Target, a bacterial YdeI/OmpD-associated family protein: MPDFIKCALDERALMQAYLSRPAYQQNDYIGWIVRAKRPQTTEKRLLQMLEELETGGVYIKMRHPASARK

Starting design, a 78-residue minibinder: SMTLDDLIEFIDGLINDILAHLPKMREARRILRALKREAERLKAAGGASSAERERLARRAIRAFRRDEDKVEEEEDAQ

Predicted complex (target, then binder):
């Protein structure tokens, strides 16, 4: 995991929410964020992941009840 | 874990999101429709293993992400 993603998760206290996601979602998030070619796209993707983790039960803007926070 | 009903609903959601960008995401839509049919077939056959469900989910996500990258980079370049 790149340091800037780790730092962002830790700052928002979302590391446990991230680690509770299925492995395929964890891998998808990291790959998706690092594939961005522009810094503004990197930031947009990072913020989308953080928002989905904070809300819980959401993945790729879709309802994902198995990932709900509790 | 995601049930086959949950997986079908998730793939349907991805397909509907693609419709706003149809010319740029045609291949992803084709692949997602095929994966939805596979998930429906498995449900009719009595279900699928956790590993099979995860594999279908990974294929769906990969297809969606590939074409999504192209759309977002075009929007960011404006």
């Amino acid at each position: 995991m790149p340091d800037f993603i780790k730092c962002a998760l830790d700052e928002r206290a979302l590391m446990q929410a991230y680690l509770s996601r299925p492995a395929y979602q964890q891998n998808d998030y990291i790959g998706w964020i690092v594939r961005a070619k522009r810094p503004q796209t990197t930031e947009k993707r990072l913020l989308q992941m953080l928002e989905e983790l904070e809300t819980g039960g959401v993945y790729i803007k879709m309802r994902h009840p198995a990932s709900a926070r509790k | 874990s995601m049930t086959l009903d949950d997986l079908i609903e998730f793939i349907d959601g991805l397909i509907n999101d693609i419709l706003a960008h149809l010319p740029k995401m045609r291949e992803a839509r084709r692949i997602l429709r095929a994966l939805k049919r596979e998930a429906e077939r498995l449900k009719a056959a009595g279900g699928a293993s956790s590993a099979e469900r995860e594999r279908l989910a990974r294929r769906a996500i990969r297809a969606f992400r590939r074409d999504e990258d192209k759309v977002e980079e075009e929007e960011d370049a404006q």

The target site combined a largely nonpolar loop (Y59, I60, M62), helical residues Y24, D28 and W32, and a basic patch (R35, K37, R38, R45). Binder helix 1 lay against the loop, while helix 3 ran from target Y24 to the basic patch. All structures and changes in binding described here were computed, not measured.

Target residues are marked as such below, and all others are the binder's. Each trial began from the template, the best design up to that point.

## Trial 1

The D17Y variant was predicted to be far better able to bind the target. Aspartate had touched only target M62, whereas tyrosine lay against both K61 and M62. An aromatic ring probably suited methionine and the lysine's hydrocarbon stem better than a short acid did. Elsewhere, D76 traded a hydrogen bond to target T41 for a salt bridge with target R38. This became the template.

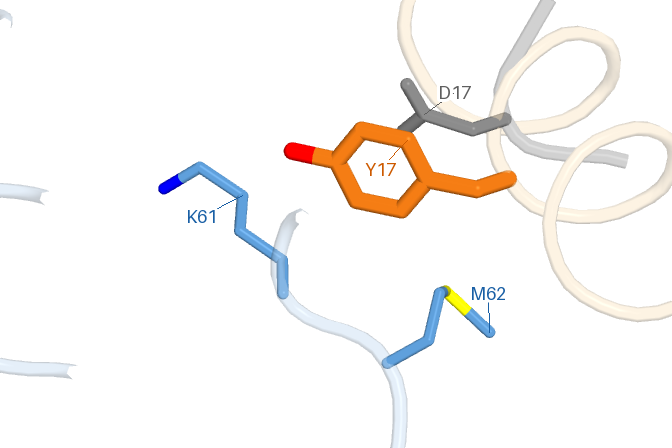
D17Y, with the old side chain in gray, the new one in orange, and target K61 and M62 in blue. Only one of the repeated predictions is pictured each time, with dashes for its possible hydrogen bonds; the description keeps to bonds found in a majority of the models.

## Trial 2

Judged against the template, Y17A/A57L/E72P conferred greatly diminished predicted binding. A17 lost hold of the target loop, and P72 gave up target T41 and the salt bridge to target R45, although L57 still met target Y24. Proline may also have distorted helix 3, but the effects could not be separated.

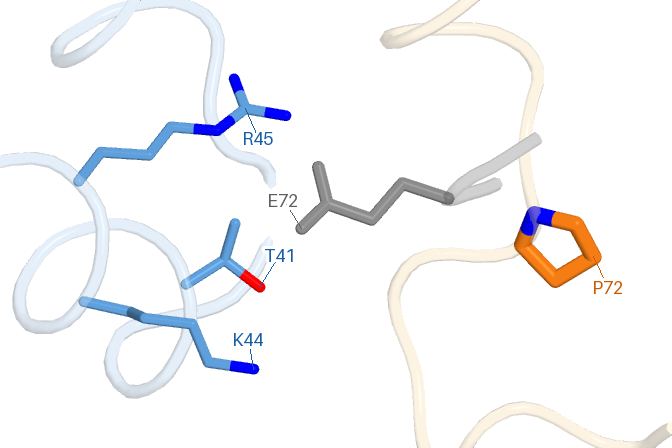
E72P beside target T41, K44 and R45.

## Trial 3

The computed binding outlook for R41A/A57V/E73D was positive. V57 stayed against target Y24, D73 kept the salt bridge to target K37, and position 41 had no lasting target contact before or after. Valine may have covered the tyrosine ring more fully, but the contacts did not explain the gain. All three replacements were carried forward.

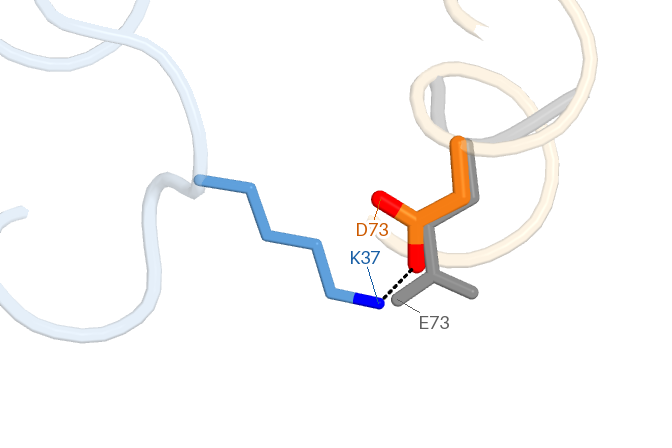
E73D beside target K37.

## Trial 4

Carrying I61W, the modelled complex appeared far less stable than the template's. I61 had nestled among target Y24, D28, Y59 and I60, and with tryptophan the binder could not be placed reliably. The indole was probably too bulky for this central space.

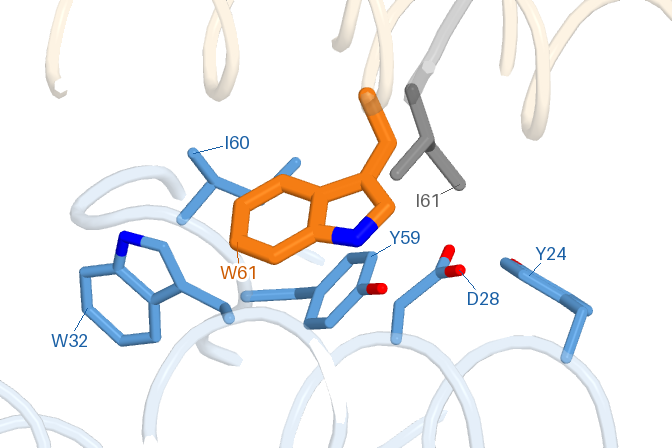
I61W with target Y24, D28, W32, Y59 and I60.

## Trial 5

In predicted binding, F10R/V57L/R65K greatly underperformed the template. No dependable binding arrangement emerged. F10 had rested on target Y59 and M62, a plausibly poor setting for a charge. R65 had paired with target D28 while lying along target W32 and I60, a double role that lysine might fill poorly. Neither explanation was isolated.

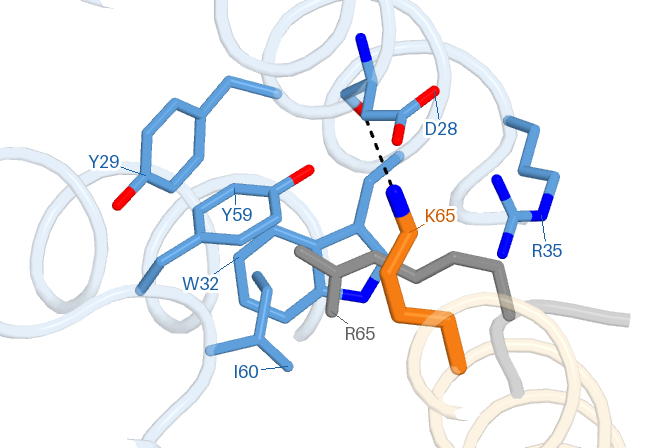
R65K with target D28, Y29, W32, R35, Y59 and I60.

## Trial 6

The R65Y variant, set against the template, was predicted to be a much weaker binder. This replacement alone left the binder's position uncertain. Tyrosine offers a flat surface but no positive charge, suggesting that the salt bridge to target D28, or arginine's flexible reach, mattered.

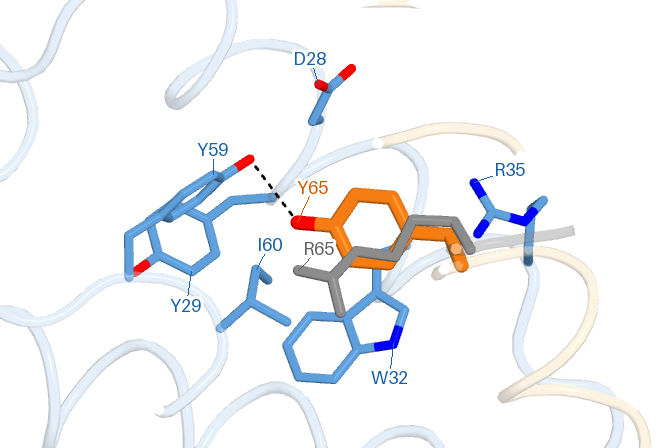
R65Y with target D28, Y29, W32, R35, Y59 and I60.

## Trial 7

F10A/L14F/F64W was expected to leave the binder far less able to bind. A10 no longer reached target Y59 and M62, while F14 and W64 kept their predecessors' partners on the target loop. Losing the F10 ring was a plausible cause, as was crowding by the two larger side chains.

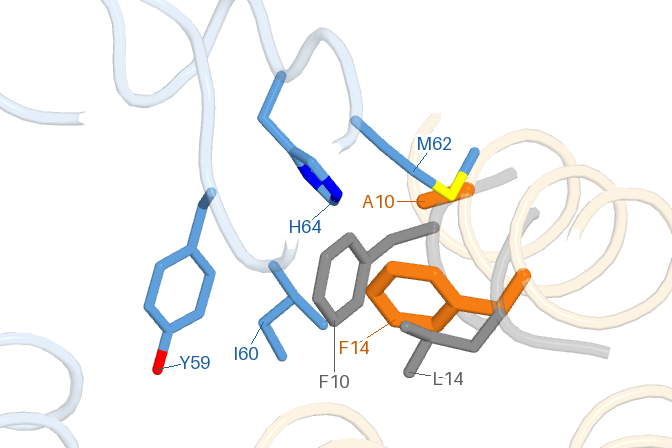
L14F and F10A with target Y59, I60, M62 and H64.

## Trial 8

Relative to the template, F64M diminished predicted binding. Phenylalanine had pressed against target I60, which methionine only grazed. New contacts from E72 to target A36 and K37 evidently did not compensate. The rigid ring probably covered the isoleucine better than a flexible chain.

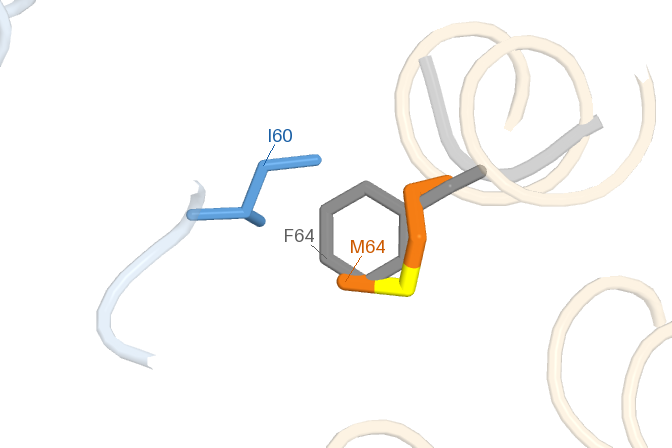
F64M beside target I60.

## Trial 9

For M2Y/F10Y/Y17F, the computed binding outlook was about neutral. Y2 added contact with target A66, and Y10 reached target H64 and hydrogen-bonded to the backbone of target Y59, without net benefit. F17 retained target K61 and M62, hinting that the ring mattered more there than the hydroxyl. The template was unchanged.

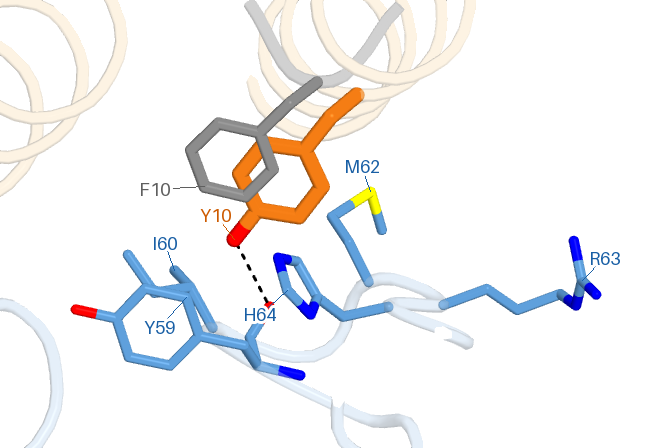
F10Y with target Y59, I60, M62, R63 and H64.

## Trial 10

With L14F/V57A/E72S, the modelled complex appeared much less stable. A57 lost target Y24, and S72 lost the salt bridge to target R45, while F14 remained against target I60 and M62. Either loss could have contributed, as could a poor fit of the larger ring.

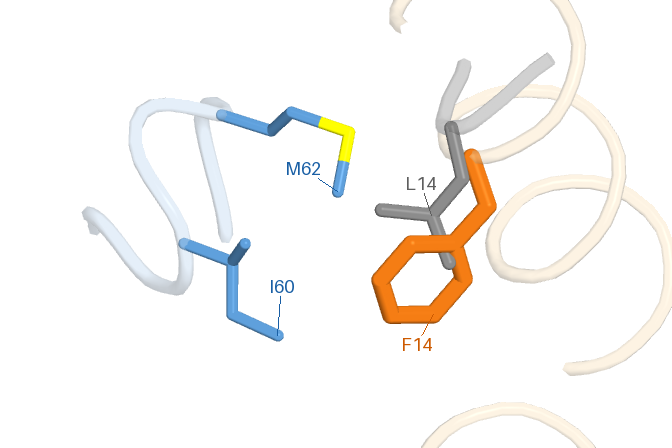
L14F beside target I60 and M62.

## Trial 11

The predicted binding of I15L/E54R/V57L roughly paralleled that of the template, which was retained. Positions 15 and 54 had no persistent target contact in either form. L57 kept target Y24, although R58 lost it. Leucine thus seemed tolerable at 57, and an unlikely main cause of the declines in trials 2 and 5.

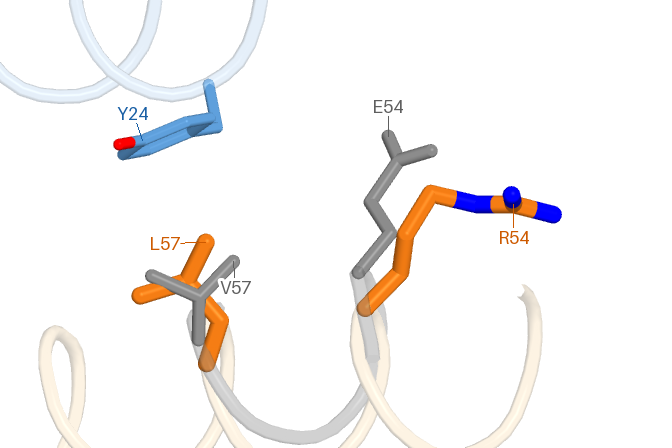
V57L and E54R with target Y24.

## Trial 12

M2F/R65M/D69L gave a far weaker predicted binder than the template. Its placement on the target was unresolved. Nonpolar side chains could not reproduce the salt bridges from R65 to target D28 or from D69 to target R35 and R45. That likely mattered, though no replacement's share was established.

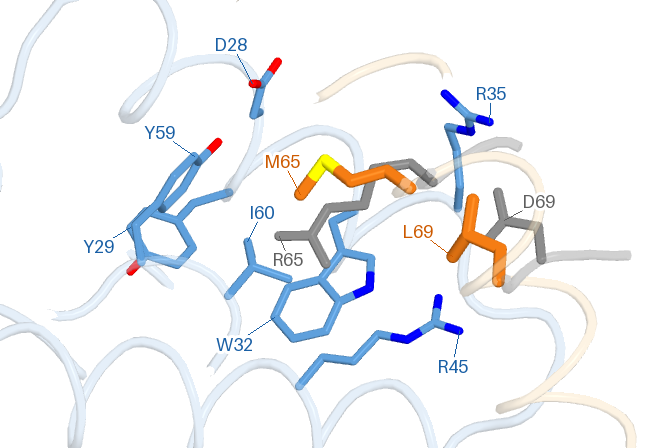
R65M and D69L with target D28, Y29, W32, R35, R45, Y59 and I60.

## Trial 13

The L22R/L35I/E72D variant was predicted to be better able to bind. Positions 22 and 35 did not engage the target before or after, and D72 preserved the salt bridge to target R45. The contacts left the gain unexplained, and either the shorter acid or changes within the binder's fold might have helped. This became the template.

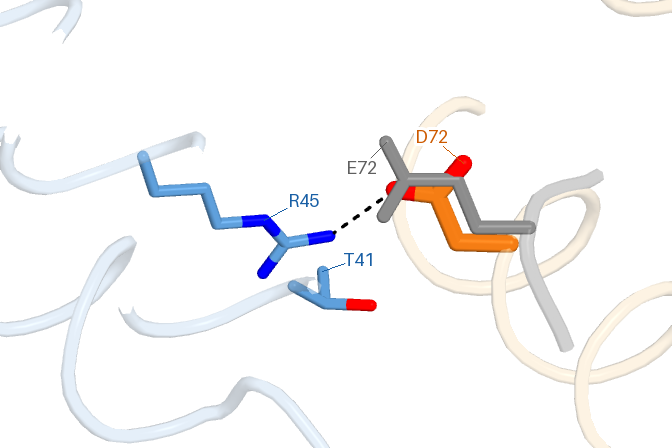
E72D beside target T41 and R45.

## Trial 14

Judged against the new template, E68D reduced predicted binding. Glutamate had leaned on target W32 and hydrogen-bonded to it, whereas aspartate engaged target R35 and R45. Y17 also lost target M62, and I61 lost target I60. New salt bridges apparently could not make up for these losses, suggesting that glutamate's length was useful.

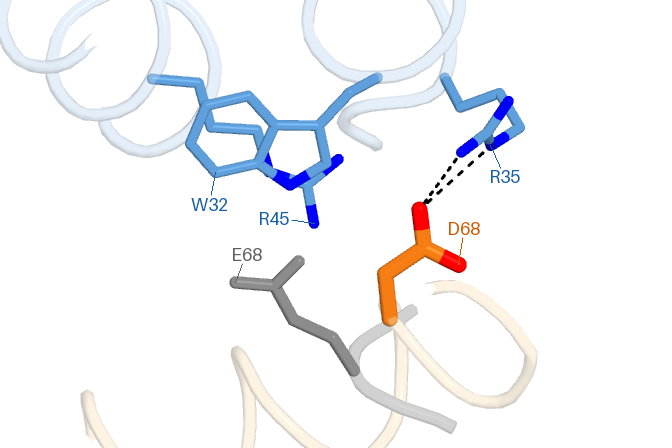
E68D with target W32, R35 and R45.

## Trial 15

The computed binding outlook for L14G was negative. Leucine's contact with target I60 disappeared, glycine only brushed target M62, and Y17 slipped off that methionine. Removing the side chain probably left a gap in the nonpolar surface, and glycine may also have loosened helix 1.

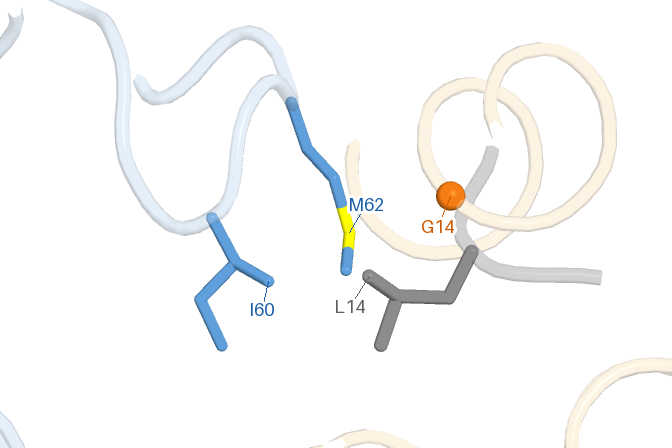
L14G beside target I60 and M62.

## Trial 16

Carrying D72S, the modelled complex appeared less stable than the template's. The salt bridge to target R45 gave way to glancing contact with target T41 and R45, and I61 lost target I60. This single replacement supported a role for negative charge at 72.

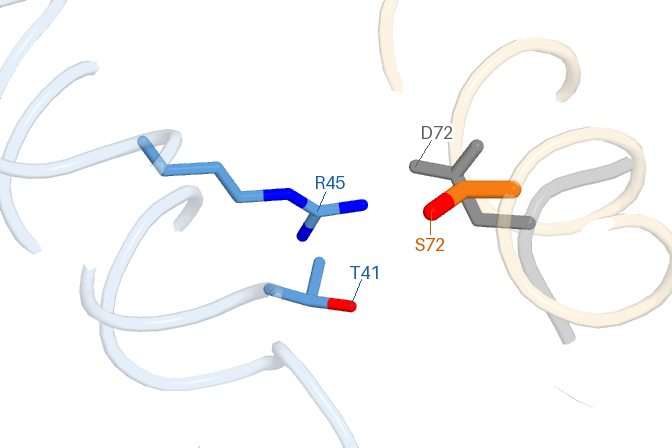
D72S beside target T41 and R45.

## Trial 17

The predicted binding of R66E/D72E/D73E fell far short of the template's. E72 met target T41 instead of pairing with target R45, and E73 scarcely reached target K37. Both glutamates had formed salt bridges in an earlier template, so length alone was an incomplete explanation. Position 66 had no regular target contact, but its charge reversal may have acted indirectly.

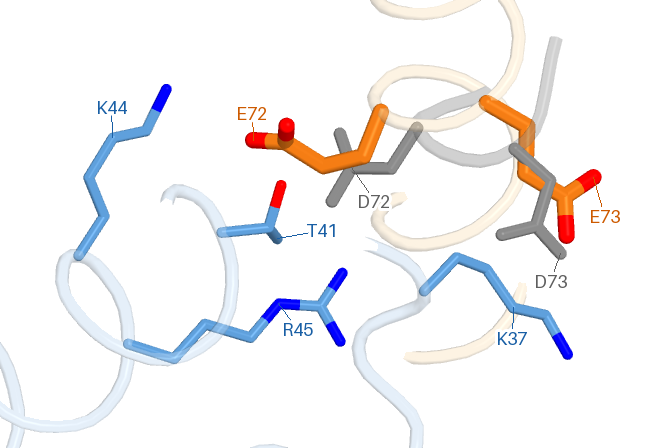
D72E and D73E with target K37, T41, K44 and R45.

## Trial 18

Set against the template, L14E gave a weaker predicted binder. Leucine's contact with target I60 dwindled to a light touch on target I60 and M62, and M2 lost target H64. A carboxylate probably suited this nonpolar patch poorly. As with glycine, the result pointed to a need for hydrophobic coverage.

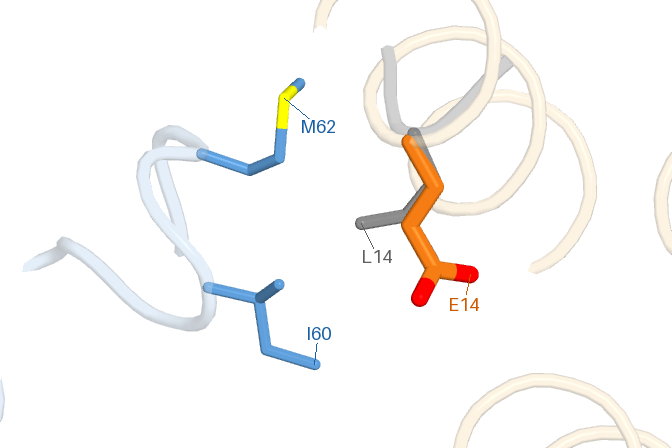
L14E beside target I60 and M62.

## Trial 19

E68Y was expected to leave the binder far less able to bind. Tyrosine still lay against target W32 but lost the hydrogen bond, while D72 gained a salt bridge to target K44. Together with E68D, this suggested that the tryptophan favored a well-placed hydrogen-bond acceptor over contact alone.

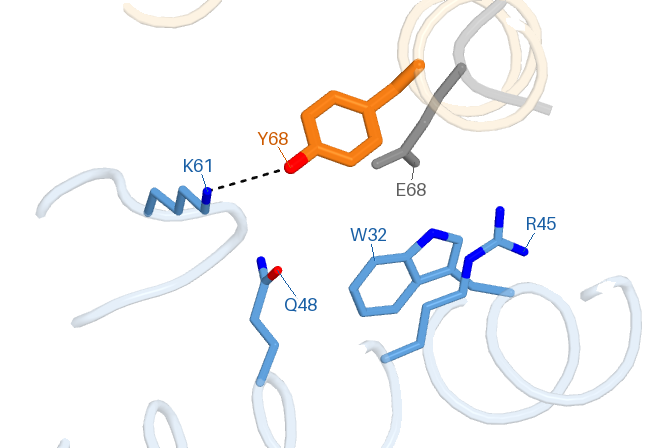
E68Y with target W32, R45, Q48 and K61.

## Final design

The best design came from trial 13 and carried D17Y/L22R/L35I/R41A/A57V/E72D/E73D. It was predicted to bind far better than the start, with a confidently modelled interface that also included a salt bridge from E9 to target R63.

Final sequence: SMTLDDLIEFIDGLINYILAHRPKMREARRILRAIKREAEALKAAGGASSAERERLVRRAIRAFRRDEDKVDDEEDAQ

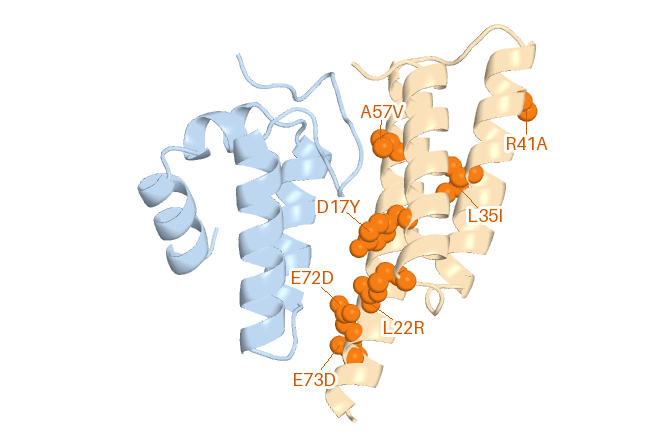
The whole final complex, with the target in pale blue, the binder in pale orange, and side chains that differ from the start as orange spheres.

## What this target wants

The predictions favored nonpolar coverage of the target loop from Y59 to M62, supplied by F10, L14, F64 and an aromatic ring at 17, the clearest single gain. On helix 3 they favored isoleucine at the central position 61, with valine or leucine at 57 against target Y24.

The favored polar contacts were R65 with target D28, E68 with target W32, and acids facing the basic patch. The best design had aspartates at 69, 72 and 73, although only at 72 was the charge tested alone.

The predictions argued against a bulky ring at 61, glycine or an acid at 14, methionine at 64, serine at 72, and the tested replacements of R65 and E68. Contacts gained elsewhere did not offset the loss of these core interactions.